# Mutational analysis of a minibinder against the co-chaperonin GroES

The target was GroES from Thioalkalivibrio sulfidiphilus, a co-chaperonin that assists GroEL in protein folding.

Target sequence: MNIRPLHDRVIIKRMEEERTTAGGIVIPDSATEKPVRGEVIAVGKGKILENGEVRALDVKVGDKVLFGKYSGTEIKVDGQEVLVMREEDIMGVLEG

Starting minibinder, 90 residues: SKIREILEVLKELIEAAKKYDPDIAEAMRYVRRKLKEAYEGGKDEDIDYYLKKLKKFLKYAKKANVPEIRSLAIRLQKLVDEEEERRRNQ

Computed backbone of the complex, before any changes:
Amino acid sequence: MNIRPLHDRVIIKRMEEERTTAGGIVIPDSATEKPVRGEVIAVGKGKILENGEVRALDVKVGDKVLFGKYSGTEIKVDGQEVLVMREEDIMGVLEG
Amino acid sequence: SKIREILEVLKELIEAAKKYDPDIAEAMRYVRRKLKEAYEGGKDEDIDYYLKKLKKFLKYAKKANVPEIRSLAIRLQKLVDEEEERRRNQ
Repeated sequence: MNIRPLHDRVIIKRMEEERTTAGGIVIPDSATEKPVRGEVIAVGKGKILENGEVRALDVKVGDKVLFGKYSGTEIKVDGQEVLVMREEDIMGVLEG
Repeated sequence: SKIREILEVLKELIEAAKKYDPDIAEAMRYVRRKLKEAYEGGKDEDIDYYLKKLKKFLKYAKKANVPEIRSLAIRLQKLVDEEEERRRNQ
């Protein structure tokens, strides 16, 4: 991916929701606000604090994460649609 | 402080949520672990950070169609508000 997020920004690829079998298809969410999954594909170097220090981000490339459906800004990089958001918009890491 | 109570009620909420939304429950477990680590390490800025993340889940959980989850989320929200008030007054 040819993009470098700055500071506390993170690049996330939205993951398609898993569906059941063809006979028991999970209906795509109607206009709900249910959180969605993504994969972290790039991270900034950290949040710059008011004292000038840099706090490292709590997520890393490869993490599976949960975030609000309407969080972040959708952009296109090298033909790929990705989300840019701040780490604070990530609700949590799915650790298995 | 209310952090120990928050951790206990959050544990109950996580267990109740598992059978309805495993992803939400797993993400809340992550936040609980980080909040506990921050509390035990005395890292006030990290405590505030993970309380904010917890509130994002509570916004969702208070809308749940499951009375147990709504009730726990409301109770947990009250504890978080009280703790944030206490921390502002230090």

The target site combined strand residues (Arg37, Arg55, Leu66 and Met91 to Val93), a short helix containing Glu87 and Glu88, and loops bearing Ile25 to Pro35, Asp58 and the C-terminal Leu94 to Gly96. The binder approached it mainly through its second and third helices. All structures and binding outcomes here were computed, not measured. Each mutant was made from, and compared with, the best design up to that point, called the parent sequence.

## Glu45Met

Glu45Met kept predicted binding steady and was not retained. In the binder's third helix, Glu45 had only grazed target Arg55, whereas methionine rested against target Leu49. This hydrophobic pairing brought no evident benefit.

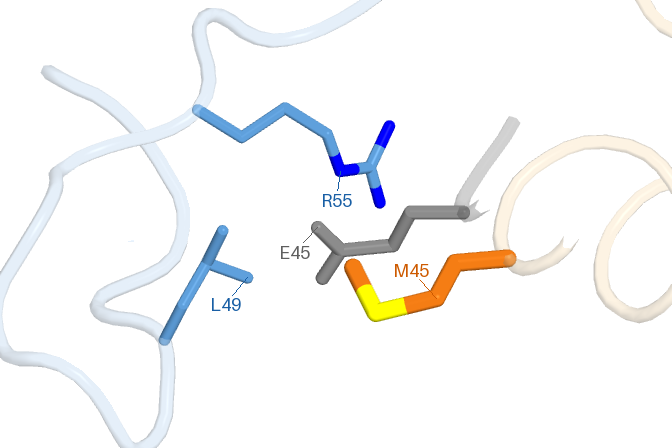
Glu45Met near target Leu49 and Arg55, with the old side chain in gray, the new one in orange and target residues in blue. In every panel, a dashed line is a polar contact in that particular model; the description keeps to bonds found in a majority of the models.

## Lys34Val/Lys63Ala

Lys34Val/Lys63Ala gave a gain in predicted affinity and became the parent sequence. Binder Lys34, in the second helix, had formed a salt bridge with target Asp58, and Lys63, in the third, another with target Glu33. Valine made no persistent contact, and alanine only brushed target Val26 to Pro28.

Elsewhere, binder Tyr20 settled against target Gly24, Tyr49 gained a hydrogen bond to the target Glu88 backbone, and Tyr50 packed against target Asp58, which lost its hydrogen bond to binder Tyr30. Removing the flexible lysines may have let neighboring residues fit better, but neither mutation was tested alone.

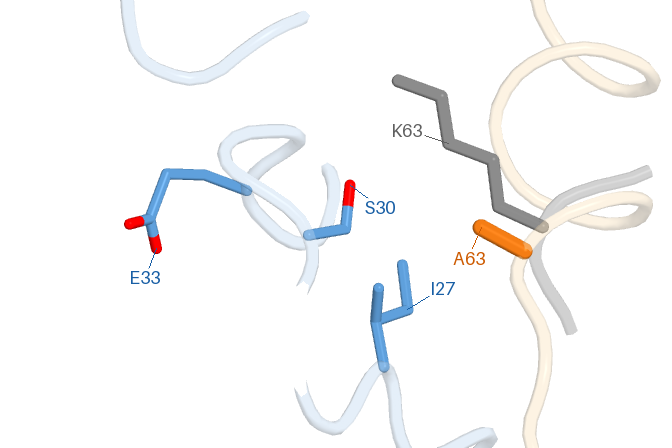
Lys63Ala with target Ile27, Ser30 and Glu33.

## Tyr50Phe

Modelled in complex with the target, Tyr50Phe appeared a far weaker binder and was discarded. Tyr50, in the binder's third helix, had hydrogen-bonded to target Arg55 and Asp58. Phenylalanine still lay against Asp58 but made neither bond. Because the residues differ only by a hydroxyl, that group probably accounted for the large loss.

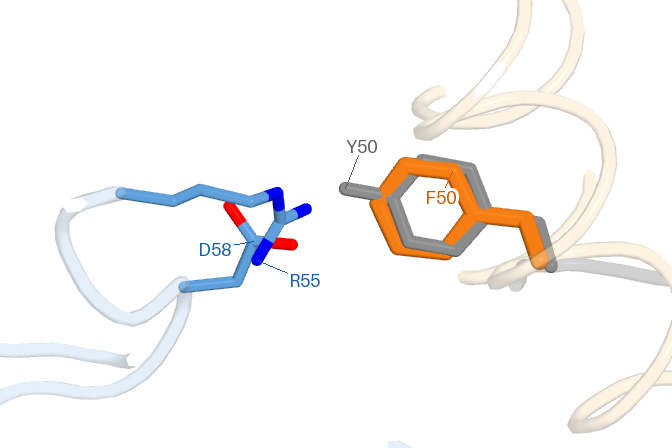
Tyr50Phe with target Arg55 and Asp58.

## Asn65Lys

The Asn65Lys mutant roughly matched the parent sequence in predicted strength and was not kept. Binder loop residue Asn65 had packed against target Val26 and hydrogen-bonded to its backbone. Lysine instead formed a salt bridge with target Asp29. Binder Tyr60 gained contact with target Thr32 and Glu33, while binder Asp21 lost its salt bridge to target Lys34. These exchanges apparently cancelled out.

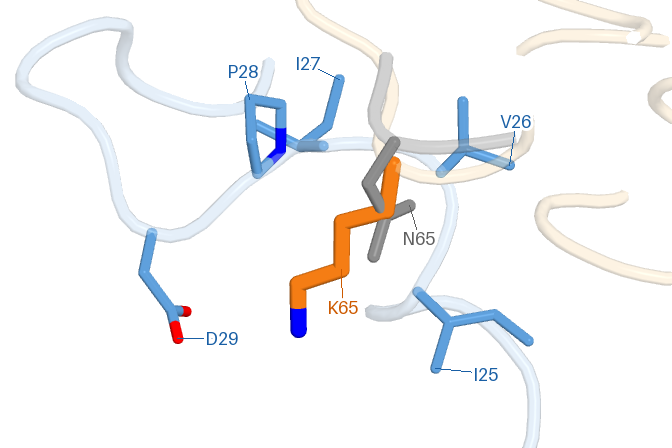
Asn65Lys beside target Ile25 to Asp29.

## Arg29Trp

Arg29Trp was expected to bind far less tightly than the parent sequence and was dropped. In the binder's second helix, Arg29 had lightly touched target Gly96, and tryptophan made similarly marginal contact with target Glu95. Binder Tyr30 also lost its packing against Glu95. These small changes did not explain so large a loss, although removing a positive charge near the acidic target C terminus may have contributed.

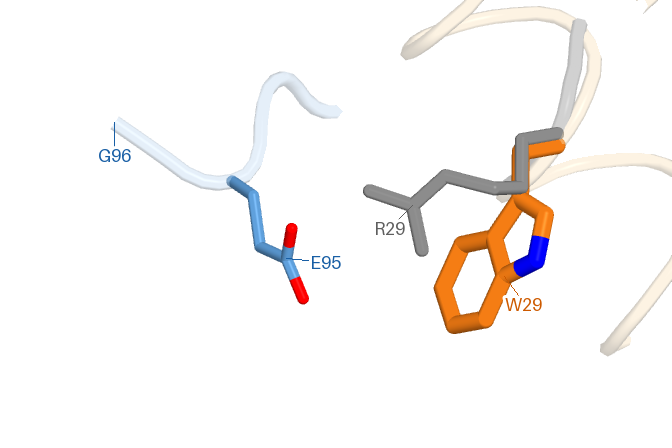
Arg29Trp near target Glu95 and Gly96.

## Phe57Leu

Predicted affinity improved after Phe57Leu, which was carried forward. Both side chains packed against target Met91 from the binder's third helix. With leucine present, binder Tyr60 also reached target Met91 and Thr32, and binder Asp23 packed against target Arg37. The second helix gave up some packing with target Gly92, Leu94 and Glu95. The smaller side chain plausibly preserved hydrophobic contact while making room for Tyr60.

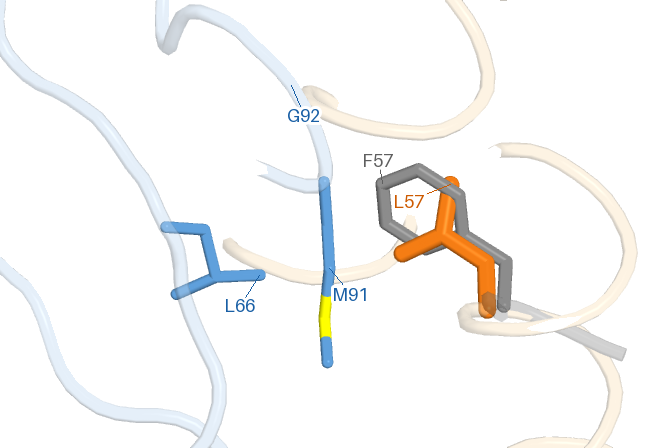
Phe57Leu with target Leu66, Met91 and Gly92.

## Arg33Gln/Tyr60Leu

Arg33Gln/Tyr60Leu sharply lowered predicted binding and was set aside. Arg33, in the binder's second helix, had formed a salt bridge with target Glu95, while Tyr60, in the third, had covered target Thr32 to Pro35 and Met91. The mutant could not be placed reliably on the target. Losing the charge, the broad aromatic surface or both could have been responsible.

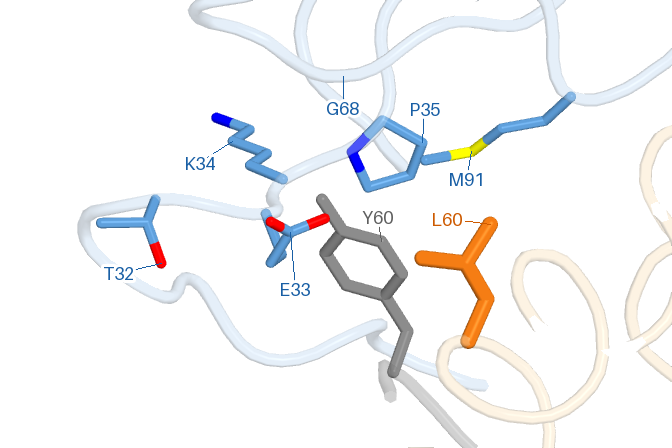
Tyr60Leu with target Thr32 to Pro35, Gly68 and Met91.

## Tyr49Trp

Tyr49Trp produced a loss of predicted affinity and was not adopted. From the binder's third helix, Tyr49 had hydrogen-bonded to target Glu87 and the Glu88 backbone. Tryptophan packed against both glutamates but hydrogen-bonded to target Asp58 instead. The larger ring evidently did not compensate for the bonds that tyrosine had made.

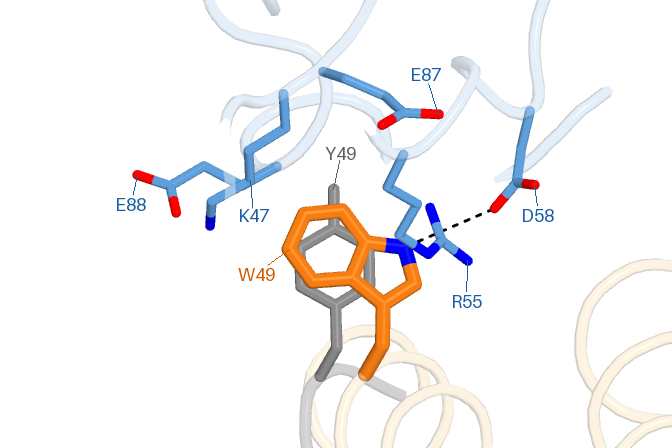
Tyr49Trp with target Arg55, Asp58, Glu87 and Glu88.

## Tyr20Arg/Glu26Tyr

In the modelled complex, Tyr20Arg/Glu26Tyr appeared a weaker binder, so the parent sequence stood. Position 20, in the binder's first helix, barely reached the target loop around Ile25 with either side chain. Glu26, in the second helix, had packed against target Leu94 and Gly96 and hydrogen-bonded to the Gly96 backbone. Tyrosine extended the packing to target Glu95 but lost that bond.

New contacts from binder Asp23, Arg29 and Tyr30, to target Leu94, Glu95 and Asp58 respectively, did not prevent the decline. This mutant alone could not separate the effects of its mutations.

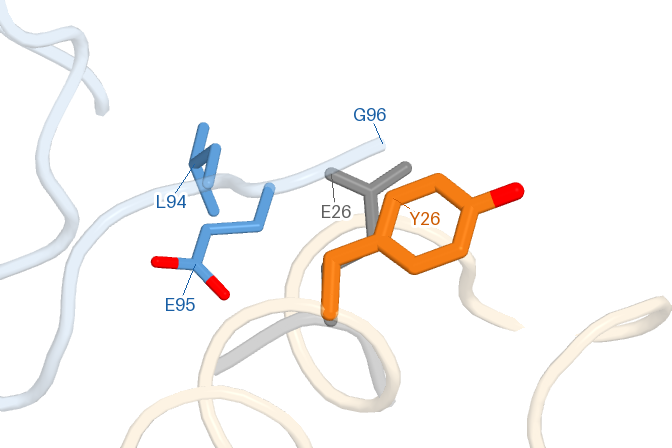
Glu26Tyr with target Leu94, Glu95 and Gly96.

## Asp21Asn/Tyr30Lys

The predicted interaction of Asp21Asn/Tyr30Lys was far weaker than that of the parent sequence, and the mutant was discarded. Binder loop residue Asp21 had formed a salt bridge with target Lys34, and Tyr30, in the second helix, had lain against target Gly92 and Val93. No dependable bound arrangement emerged. The mutant lacked both a charge pair and an aromatic contact, so neither mutation could be singled out.

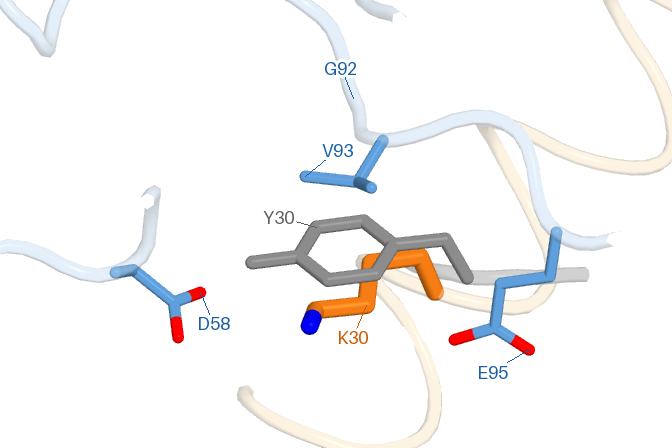
Tyr30Lys with target Asp58, Gly92, Val93 and Glu95.

## Asp46Ser

Asp46Ser was expected to bind less tightly than the parent sequence and was not retained. Asp46, in the binder's third helix, had formed a salt bridge with target Arg55, which neutral serine scarcely touched. Binder Asp21 and Asn65 gained packing against target Ile25 and Val26, while binder Tyr60 lost contact with target Lys34. The missing charge pair was the likeliest cause.

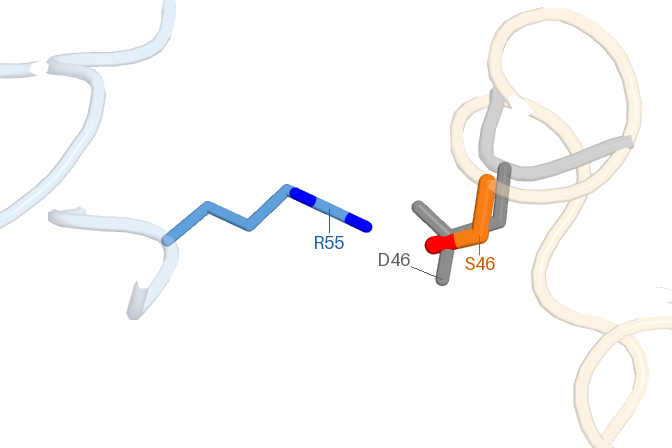
Asp46Ser with target Arg55.

## Tyr30Trp

Predicted affinity rose with Tyr30Trp, which became the parent sequence. In the binder's second helix, tryptophan kept tyrosine's packing against target Gly92 and Val93 and extended it to target Asp58 and Glu95. Glycine has no side chain, which probably left room for the broad indole ring to lie against the strand.

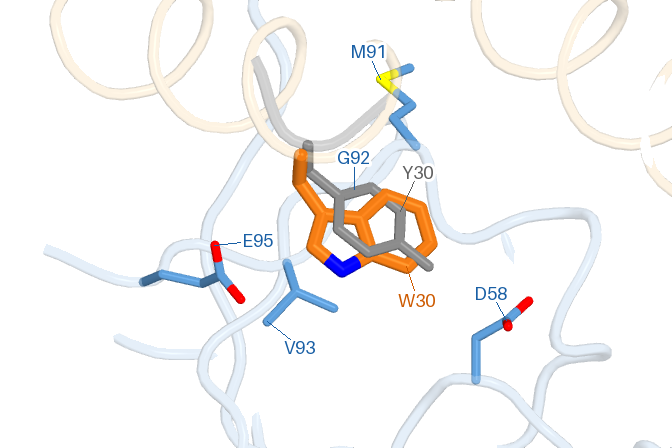
Tyr30Trp with target Asp58, Met91 to Val93 and Glu95.

## Tyr20Arg

Tyr20Arg alone left predicted binding about level and was not kept. Tyr20, in the binder's first helix, had only skimmed target Gly23 and Ile25, and arginine made no lasting contact. This tolerance pointed to Glu26Tyr as the cause of the earlier double mutant's decline, although the parent sequence had since changed.

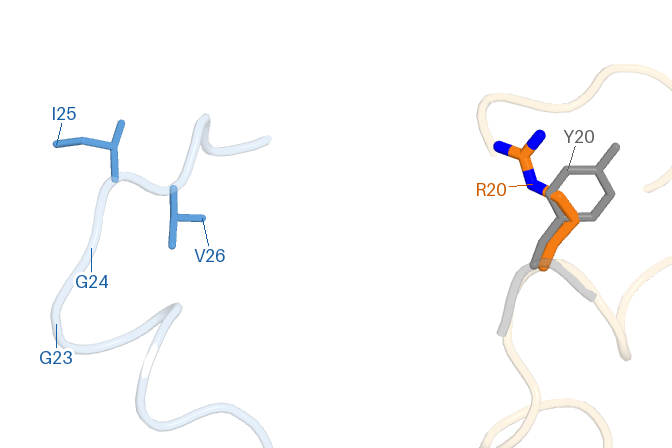
Tyr20Arg near target Gly23 to Val26.

## Asp46Ala

Asp46Ala led to a loss of predicted affinity and was dropped. Like serine at this third-helix binder position, alanine reduced the salt bridge with target Arg55 to a glancing contact. Since alanine favors helices, the shared decline suggested a need for the negative charge rather than a problem with helix stability.

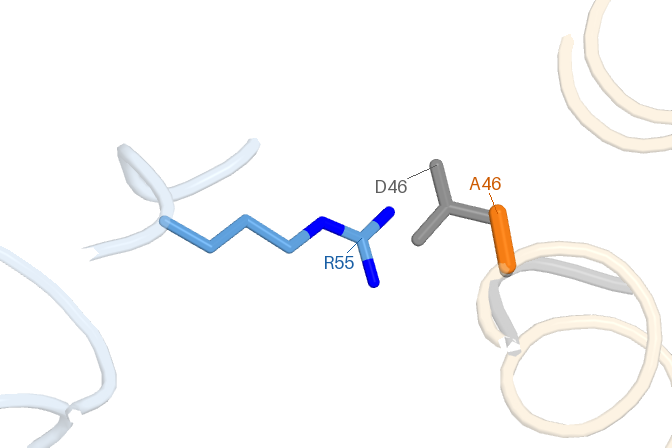
Asp46Ala with target Arg55.

## Lys53Tyr

When modelled with the target, Lys53Tyr appeared a much weaker binder and was set aside. Lys53 had reached from the binder's third helix to hydrogen-bond with the backbone of target Glu87 and Ile90. The mutant yielded no reliable complex. A slender side chain ending in an ammonium group suits backbone carbonyls, and a bulky, neutral ring probably could not take its place.

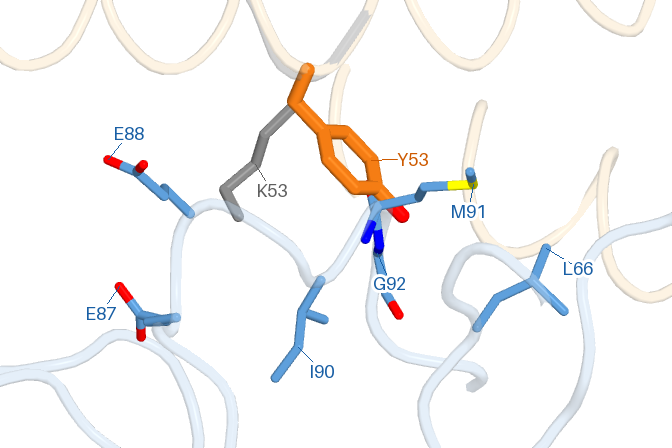
Lys53Tyr, overlaid on the pose of the parent sequence, with target Leu66, Glu87, Glu88 and Ile90 to Gly92.

## Ala64Met

The predicted interaction of Ala64Met was about as strong as that of the parent sequence, which was kept. Binder loop residue Ala64 had just grazed target Ile27, and methionine found no stable contact. The extra hydrophobic length apparently went unused.

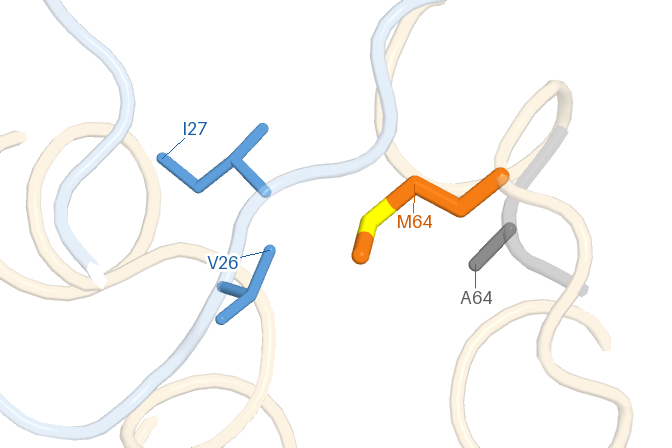
Ala64Met near target Val26 and Ile27.

## Asp23Val

Asp23Val was expected to bind about as well as the parent sequence and was not adopted. Asp23, in the binder's second helix, had packed against target Arg37 and Leu66 and formed a salt bridge with Arg37. Valine kept the packing and added target Leu94, which may have offset the lost charge pair.

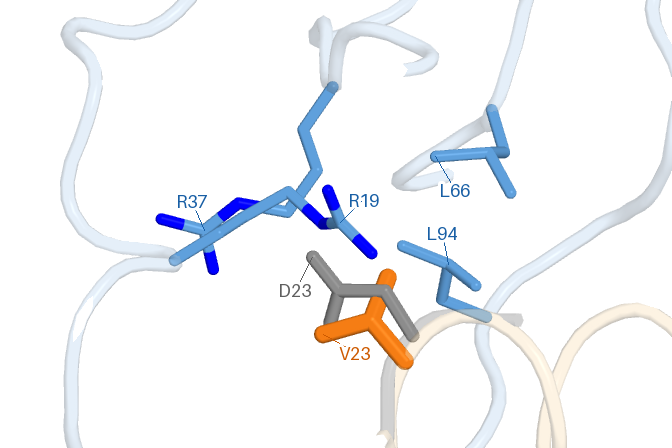
Asp23Val with target Arg19, Arg37, Leu66 and Leu94.

## Final design and interface preferences

The best design carried Lys34Val/Phe57Leu/Lys63Ala/Tyr30Trp. Its interface was modelled with confidence, and its predicted binding far exceeded that of the starting design.

Final sequence: SKIREILEVLKELIEAAKKYDPDIAEAMRWVRRVLKEAYEGGKDEDIDYYLKKLKKLLKYAKAANVPEIRSLAIRLQKLVDEEEERRRNQ

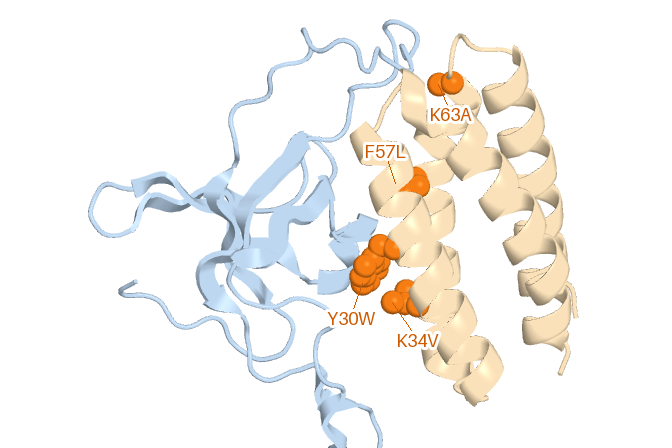
The final complex, with the target in pale blue, the binder in pale orange and side chains that differ from the start as orange spheres.

The predictions favored a nonpolar center, with binder Trp30 lying over target Gly92 and Val93 and the smaller Leu57 against target Met91. Around it they favored specific polar groups on the binder's third helix: a negative charge at position 46 for target Arg55, tyrosines at 49 for target Glu87 and Glu88 and at 50 for target Arg55 and Asp58, and lysine at 53 for the target Glu87 and Ile90 backbone. Binder Arg29 was also preferred over tryptophan, for unclear reasons. Binder Asp21, Glu26, Arg33 and Tyr60 seemed worth preserving, although they were changed only in double mutants.

Salt bridges were not equally valuable, since those from binder positions 23, 34 and 63 could be given up, and the substitutions tried at 20, 45, 64 and 65 made little difference alone. The predictions chiefly disfavored removing the charge at 46 or the hydroxyl at 50, and introducing larger rings at 29, 49 or 53.